# Mutating a minibinder against a bacterial four helix bundle protein

The target was a bacterial four helix bundle protein, or possibly one domain of it: MSYFSFEDLDVWKRGCRVAVEICSLLRDSREWGLRDQMIRAAISISSNIAEGAERSTPRDFARFLDVARGSAAELRTQLYIAVRAEMVSDQAANSLIMELKEISSMLYSLSQQQRAKVKEEDPSHFTLNTSHSPDTSHSAAEPR

The starting design was a 68-residue minibinder: SGFLSALAEDGKLSDKAAEHVAKIFAKLFGADKKVEKRMAEELKKAKNAEELDEVFDKLMEEERKRQQ

The predicted pose of the binder on its target:
């Protein structure tokens, strides 16, 4: 019997791999400030995925996935800056930038999937008047 | 602020998230299991984003010294 774990999520595995690659890329850098910021951003991607997956509600999971996506965008921006600052070559950074774009897309898709669950479970968050869709058959509980 | 954005809703990591962060940090810097467990315990004790940042700053400085 296997239990679902954030460790089974492809986006988490890819986030971890990015963190390893960031450390390798910056190993010899003497720009300690930007290096430390980039390592923190890289760790934040997988950490937020893990934290969100441990939460009990889709609403919480979606929030943490959105924050992980923000960390991915932050790290991608820092890579562009590192290239412009000549800390790394454009060639060395390119694969990580492309991977972070894919990670961002995966995080967005997963977050939207979780938010769709929130709408099913709590129709009071639906922006249209609930009288337009008085469907009492969905499993969502009474509005709170 | 490096770690603060994501996990600062109440500023505290779940035990599993702290263990995950410590595992990744230890893997990145080649720390052994003893150091990994210490990192996890320090992260679990952080009560807010500022304390998390302090733990990360401490861990990054220790790593810098090991690279020396």
């Amino acid at each position: 019997m296997s239990y679902f774990s954030f460790e089974d999520l492809d986006v988490w595995k890819r986030g971890c791999r990015v963190a390893v690659e960031i450390c390798s890329l910056l190993r010899d850098s003497r720009e300690w400030g930007l290096r430390d910021q980039m390592i923190r951003a890289a760790i934040s991607i997988s950490s937020n995925i893990a934290e969100g997956a441990e939460r009990s509600t889709p609403r919480d999971f979606a929030r943490f996935l959105d924050v992980a996506r923000g960390s991915a965008a932050e790290l991608r921006t820092q890579l562009y800056i590192a290239v412009r600052a000549e800390m790394v070559s454009d060639q060395a950074a390119n694969s990580l930038i492309m991977e972070l774009k894919e990670i961002s897309s995966m995080l967005y898709s997963l977050s939207q999937q979780q938010r769709a669950k929130v709408k099913e479970e709590d129709p009071s968050h639906f922006t249209l008047n609930t009288s337009h869709s008085p469907d009492t058959s969905h499993s969502a509980a009474e509005p709170r | 602020s490096g770690f603060l954005s994501a996990l600062a809703e109440d500023g505290k990591l779940s035990d599993k998230a702290a263990e995950h962060v410590a595992k990744i940090f230890a893997k990145l810097f080649g720390a052994d299991k003893k150091v990994e467990k210490r990192m996890a315990e320090e992260l679990k004790k952080a009560k807010n984003a500022e304390e998390l940042d302090e733990v990360f700053d401490k861990l990054m400085e220790e790593e810098r010294k090991r690279q020396q």

The site lay along the target's helices. The binder's first helix covered a stretch from the nonpolar target residues Ala19, Val20, Cys23 and Ile43 to the acidic Glu51 and Glu54. Its third helix met target Trp32, Asp36, Ile39 and Arg40, while its N-terminal loop reached target Ser44, Glu51, Phe64 and Val67.

All structures and binding changes were computed rather than measured, reflecting a model's judgment of each predicted interface. Each candidate was built from and compared with the parent sequence, the best design up to that point.

Candidate 1 combined H20F and L28I in the first helix, where His20 had rested on target Phe6 and Ala50, and Leu28 on target Ala19, Val20, Cys23 and Ile43. Per the model, binding moved downward, and the parent sequence was kept. The binder could no longer be placed reliably. Losing histidine's polar ring may have mattered, but the effects of the two mutations could not be separated.

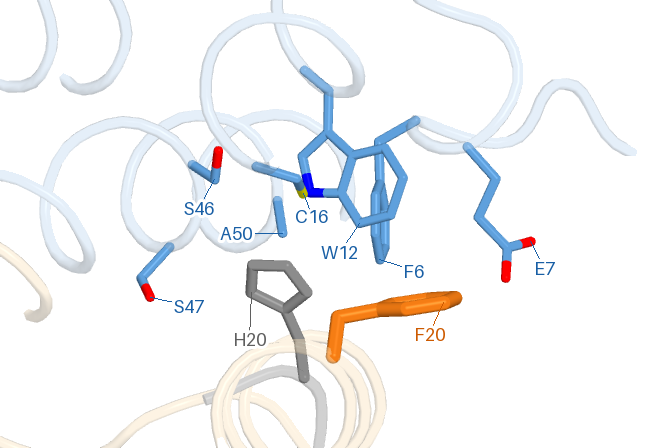
H20F, with the old side chain gray, the new one orange, and target residues including Phe6, Trp12 and Ala50 blue. Here and below, any dashes link polar atoms that lie close in one sampled model; a bond that most other predictions lack is treated as absent in the text.

Candidate 2 carried S14F, at a loop serine that had hydrogen-bonded to target Glu51. With this mutation applied, binding was expected to go down. No dependable bound structure emerged. A phenylalanine side chain cannot replace a hydroxyl's hydrogen bond, and its bulk probably suited this acidic spot poorly.

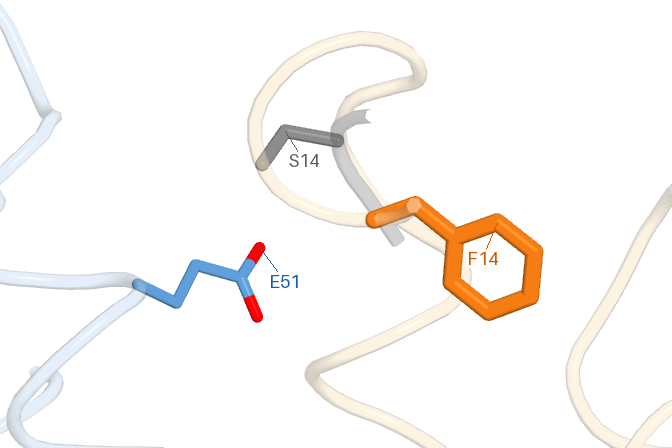
S14F beside target Glu51.

Candidate 3 introduced F29D in the first helix, where Phe29 had only grazed target Cys23, Arg35 and Ile39. Against the parent sequence, it was predicted to be a poorer binder. Its placement was uncertain. Although aspartate could in principle pair with the arginine, a charge near the nonpolar patch, or lost packing within the binder, may have cost more.

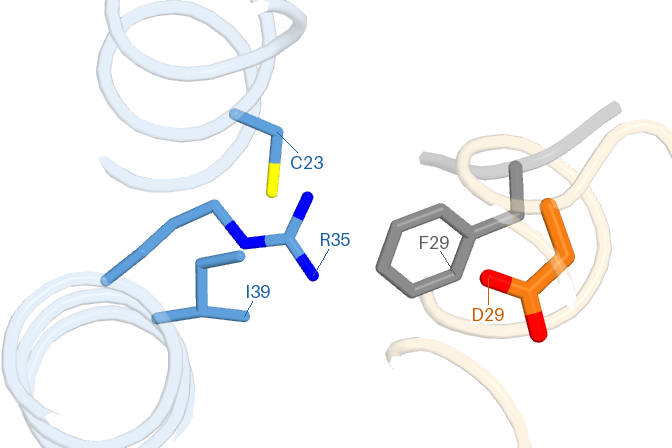
F29D near target Cys23, Arg35 and Ile39.

Candidate 4 paired A6L and E9D in the loop. Binder Ala6 had touched target Val67, while Glu9 had made no lasting contact. Modelled binding fell relative to the parent sequence. With no trustworthy pose to inspect, it remained unclear whether the larger leucine or the shorter acid was responsible.

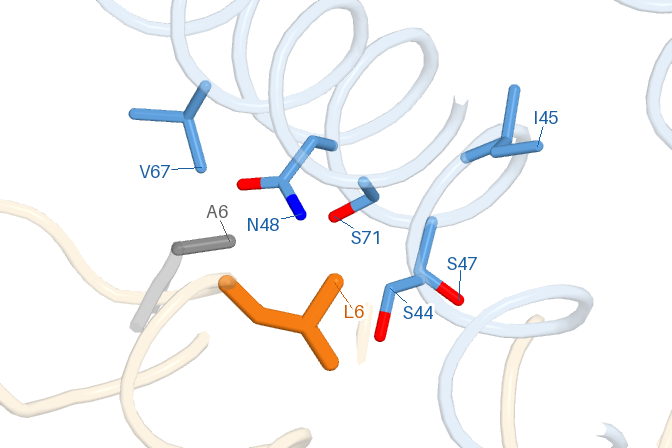
A6L among target residues including Asn48, Val67 and Ser71.

Candidate 5 brought V21L and F29L into the first helix. Val21 had brushed target Ile43 and Ser47, and Phe29 had lain at the edge of target Cys23, Arg35 and Ile39. When both were applied, predicted binding went down. The model settled on no clear complex. Both positions stayed nonpolar, which suggested that shape mattered at one or both.

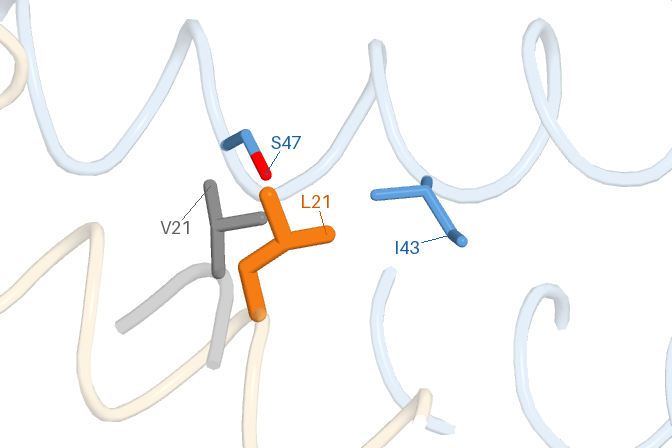
V21L next to target Ile43 and Ser47.

Candidate 6 joined L28I in the first helix with R38K in the second. Leu28 had covered target Ala19, Val20, Cys23 and Ile43, whereas binder Arg38 had lacked a regular target partner. The pair was predicted to make a far better binder, and this became the parent sequence. Ile28 kept the same neighbors, and Lys38 stayed off the interface. Elsewhere, binder Phe3 gained target Ile43 and binder Leu4 gained target Ser47 and Asn48, while binder Lys16 lost its salt bridge to target Glu54. A better-seated loop may have explained the gain, though neither mutation was tested alone.

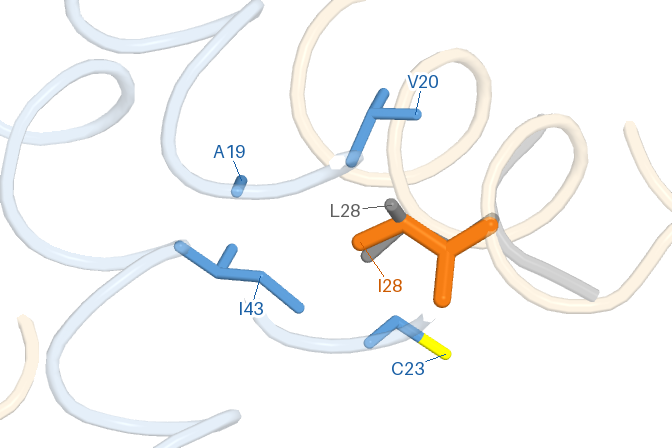
L28I against target Ala19, Val20, Cys23 and Ile43.

Candidate 7 made G2S, at a loop glycine with no consistent target contact. According to the model, binding moved downward from the new parent sequence. Ser2 just reached target Glu74, and binder Ile24 lost its packing on target Ala19. Glycine permits backbone shapes that serine disfavors, so the loop may have needed that freedom.

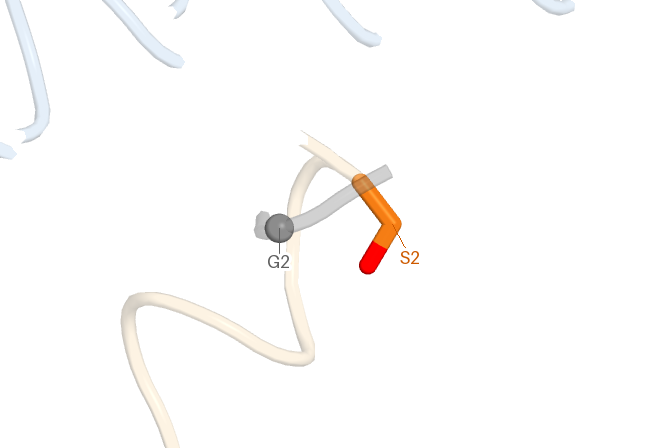
G2S, with no target residue close enough to be drawn.

Candidate 8 combined the reversion I28L with F56L in the third helix. Ile28 had contacted target Ala19, Val20, Cys23 and Ile43, and Phe56 had lain on target Arg40 and Ile43. With these mutations in place, computed binding went down. Leu28 retained only Val20 and Cys23, and Leu56 only Arg40. Both thus let go of target Ile43, and thinner coverage of the nonpolar patch was a plausible cause.

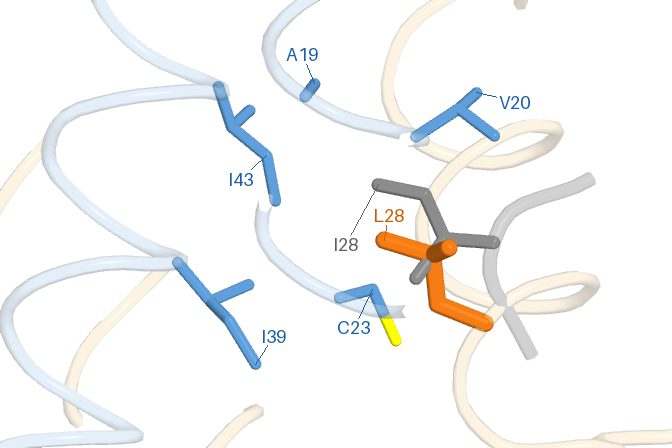
I28L with target Ala19, Val20, Cys23, Ile39 and Ile43.

Candidate 9 carried V21T and F56I. Binder Val21 had lightly touched target Ser47, while Phe56 had leaned on target Arg40 and Ile43. Against the parent sequence, the prediction was a better binder, and both mutations were carried forward. Thr21, shaped like valine but bearing a hydroxyl, hydrogen-bonded to Ser47, and Ile56 kept only Arg40. Binder Phe3 gained packing on Ser47 and backbone hydrogen bonds to target Ser44 and Asn48, although binder Leu4 lost Ser47 and binder Leu7 lost target Glu51. The new hydrogen bonds probably outweighed the lost packing, but the credit belonged to the pair.

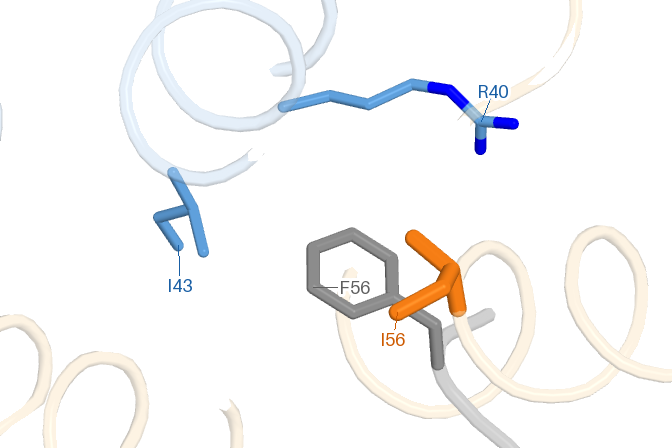
F56I beside target Arg40 and Ile43.

Candidate 10 placed V35L in the second helix, where the valine had not regularly met the target. Per the model, binding declined, so valine stayed. Leu35 was also off the interface, and the only change was firmer contact between binder Ile28 and target Val20. The contacts did not explain the decline.

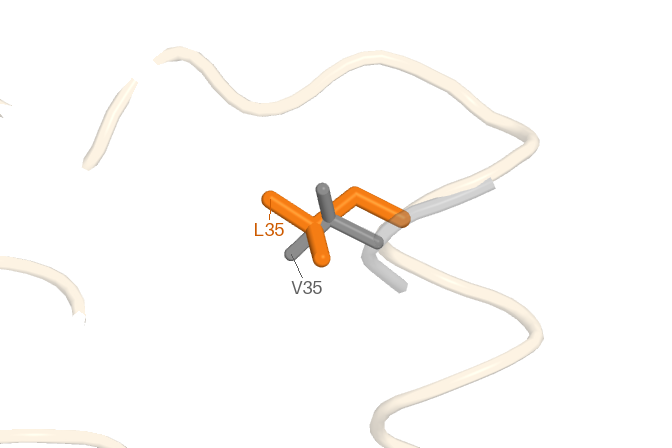
V35L, with no target residue near enough to show.

Candidate 11 coupled A6L in the loop with F25L in the first helix. In this parent sequence, Ala6 had sat against target Phe64, and Phe25 against target Ile43. Once both were applied, binding was expected to drop sharply. Leu6 reached target Val67 as well as Phe64, Leu25 kept Ile43, and binder Met60 gained target Arg40. However, binder Leu4, Phe29 and Ile56 lost target Phe64, Ile39 and Arg40, respectively. The pair seemed to buy a little new packing at the expense of the wider fit.

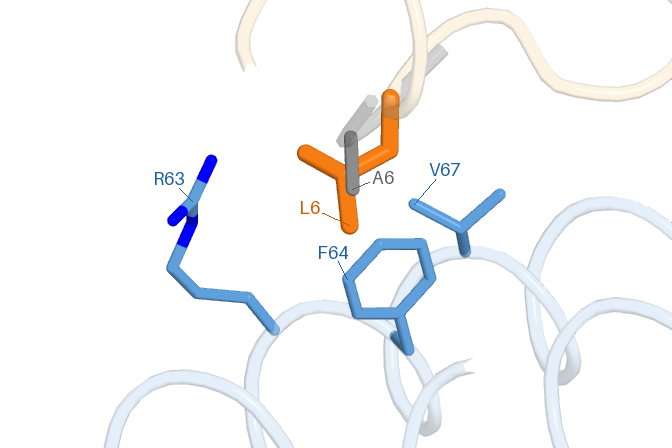
A6L near target Arg63, Phe64 and Val67.

Candidate 12 altered the loop with G2L and F3L. Gly2 had skimmed target Arg40. Phe3 had nestled against target Arg40, Ile43, Ser44 and Ser47, with backbone hydrogen bonds to Ser44 and Asn48. The mutations were predicted to leave a far poorer binder than the parent sequence. No reliable pose remained. Removing an aromatic anchor was a likely reason, though replacing the flexible glycine could also have contributed.

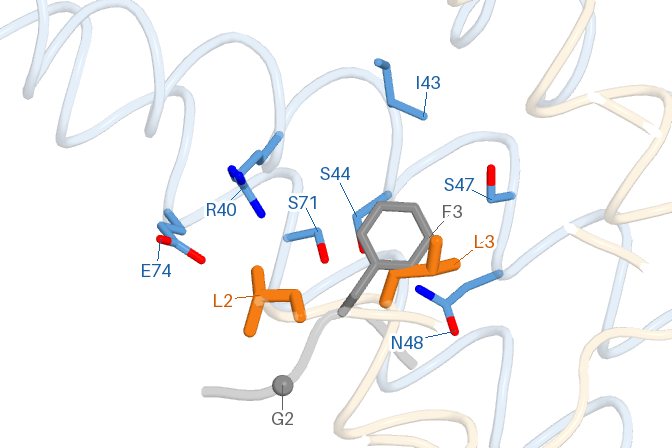
F3L and G2L among target residues including Arg40, Ile43, Ser44, Ser47 and Asn48.

Candidate 13 introduced A17R in the first helix, where the alanine's methyl group had fitted against target Ala50 and Glu51. In the model, binding moved steeply downward. The binder had no well-defined position on the target. Arginine might seem a natural partner for the glutamate, but there was probably too little room between the helices for so long a side chain.

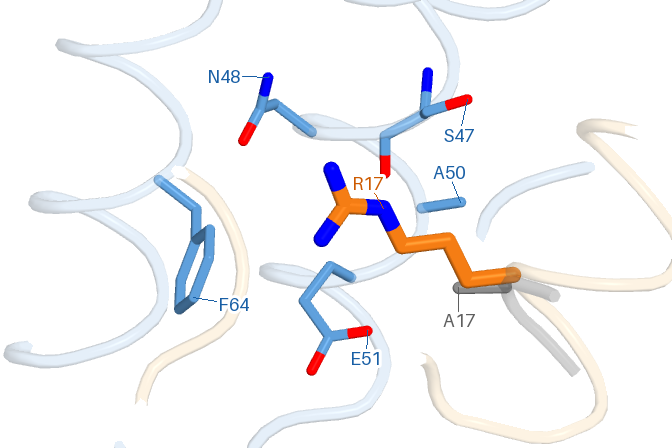
A17R with target residues including Ala50, Glu51 and Phe64.

Candidate 14 made L4Q, at a loop leucine that had packed against target Asn48 and Phe64. With glutamine substituted, predicted binding went down by a large margin. Gln4 formed backbone hydrogen bonds to target Ser44 and Asn48, while binder Phe3 lost its bonds to the same residues and binder Ser14 came off target Glu54. This suggested that the loop had slipped without its nonpolar contact.

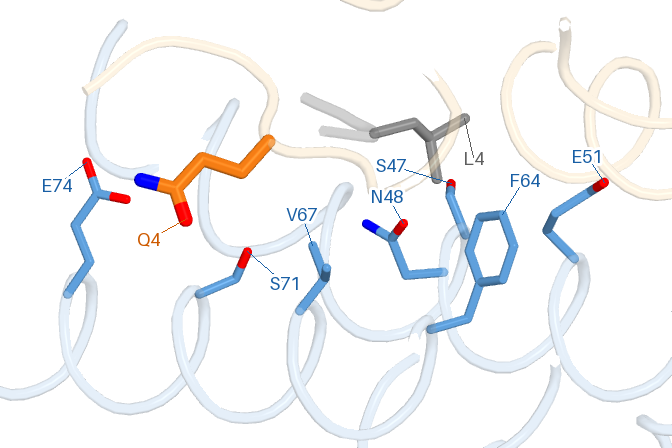
L4Q near target residues including Ser47, Asn48 and Phe64.

Candidate 15 combined L13N in the loop with D53E in the third helix. Leu13 had lain along target Glu51, and Asp53 had formed a salt bridge with target Arg40. Compared with the parent sequence, a much poorer binder was predicted. Glu53 preserved the bridge, but Asn13 made no stable contact. Binder Phe3 lost its backbone bond to target Asn48, and binder Leu4 and Ser14 left target Phe64 and Glu54, respectively. A loosened loop was the likelier explanation, despite a new salt bridge from binder Asp10 to target Arg63, though neither mutation was isolated.

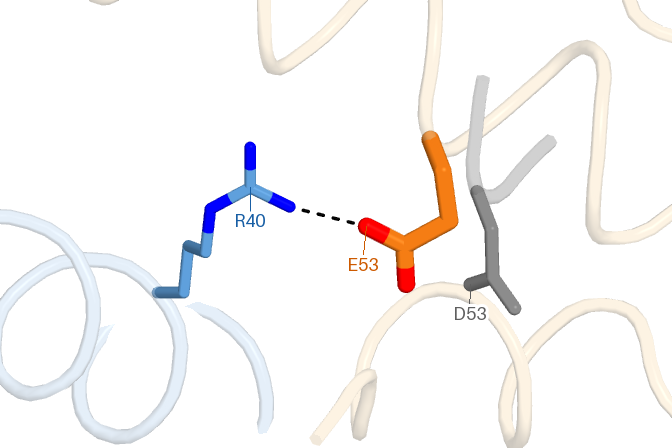
D53E beside target Arg40.

Candidate 16 carried L59Y, at a third-helix leucine with no persistent target contact. Per the model, binding moved upward, and the mutation was kept. Tyr59 did not engage the target either, and binder Asp53 lost its salt bridge to target Arg40. The contacts offered no explanation, although an effect on the binder's own packing was possible.

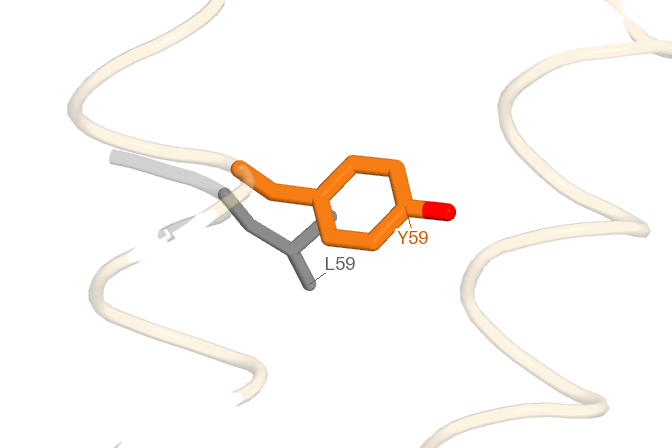
L59Y, with no target residue within drawing range.

Candidate 16 was the best design overall. It carried V21T, L28I, R38K, F56I and L59Y, and was predicted to bind far better than the starting design: SGFLSALAEDGKLSDKAAEHTAKIFAKIFGADKKVEKKMAEELKKAKNAEELDEVIDKYMEEERKRQQ

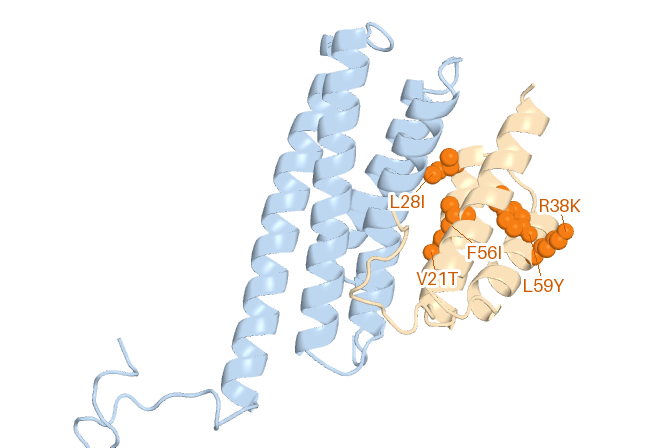
The final complex, with the target pale blue, the binder pale orange, and side chains that differ from the start as orange spheres.

Against this target, the predictions favored a well-anchored loop. Binder Phe3 laid an aromatic side chain on target Ile43, Ser44 and Ser47, supported by backbone hydrogen bonds to Ser44 and Asn48. Nonpolar binder Leu4 and Leu13 met target Phe64 and Glu51, respectively, and small, polar Ser14 hydrogen-bonded to that glutamate. Glycine was preferred at binder position 2.

Along the first helix, they favored side chains that matched the changing surface: small Ala17 against target Ala50 and Glu51, then hydrogen-bonding His20 and Thr21 opposite target Ser46 and Ser47. Beyond these, nonpolar binder Ile24, Phe25, Ile28 and Phe29 covered the patch around target Ala19, Ile39 and Ile43. In the third helix, Ile56 and acidic Asp57 held target Arg40, while Met60 covered target Asp36 and Ile39, though positions 57 and 60 were never varied. Binder Lys38 and Tyr59 were retained without a direct role at the interface.

The predictions argued against bulky residues at binder positions 14 and 17, a polar residue at 4 and an acid at 29. Leucine at 3, 6, 21, 25 or 29 also fared poorly, always in paired mutations. Added contacts were no guarantee of better predicted binding, and the largest losses that still gave a clear pose all included the release of target Phe64 by binder position 4.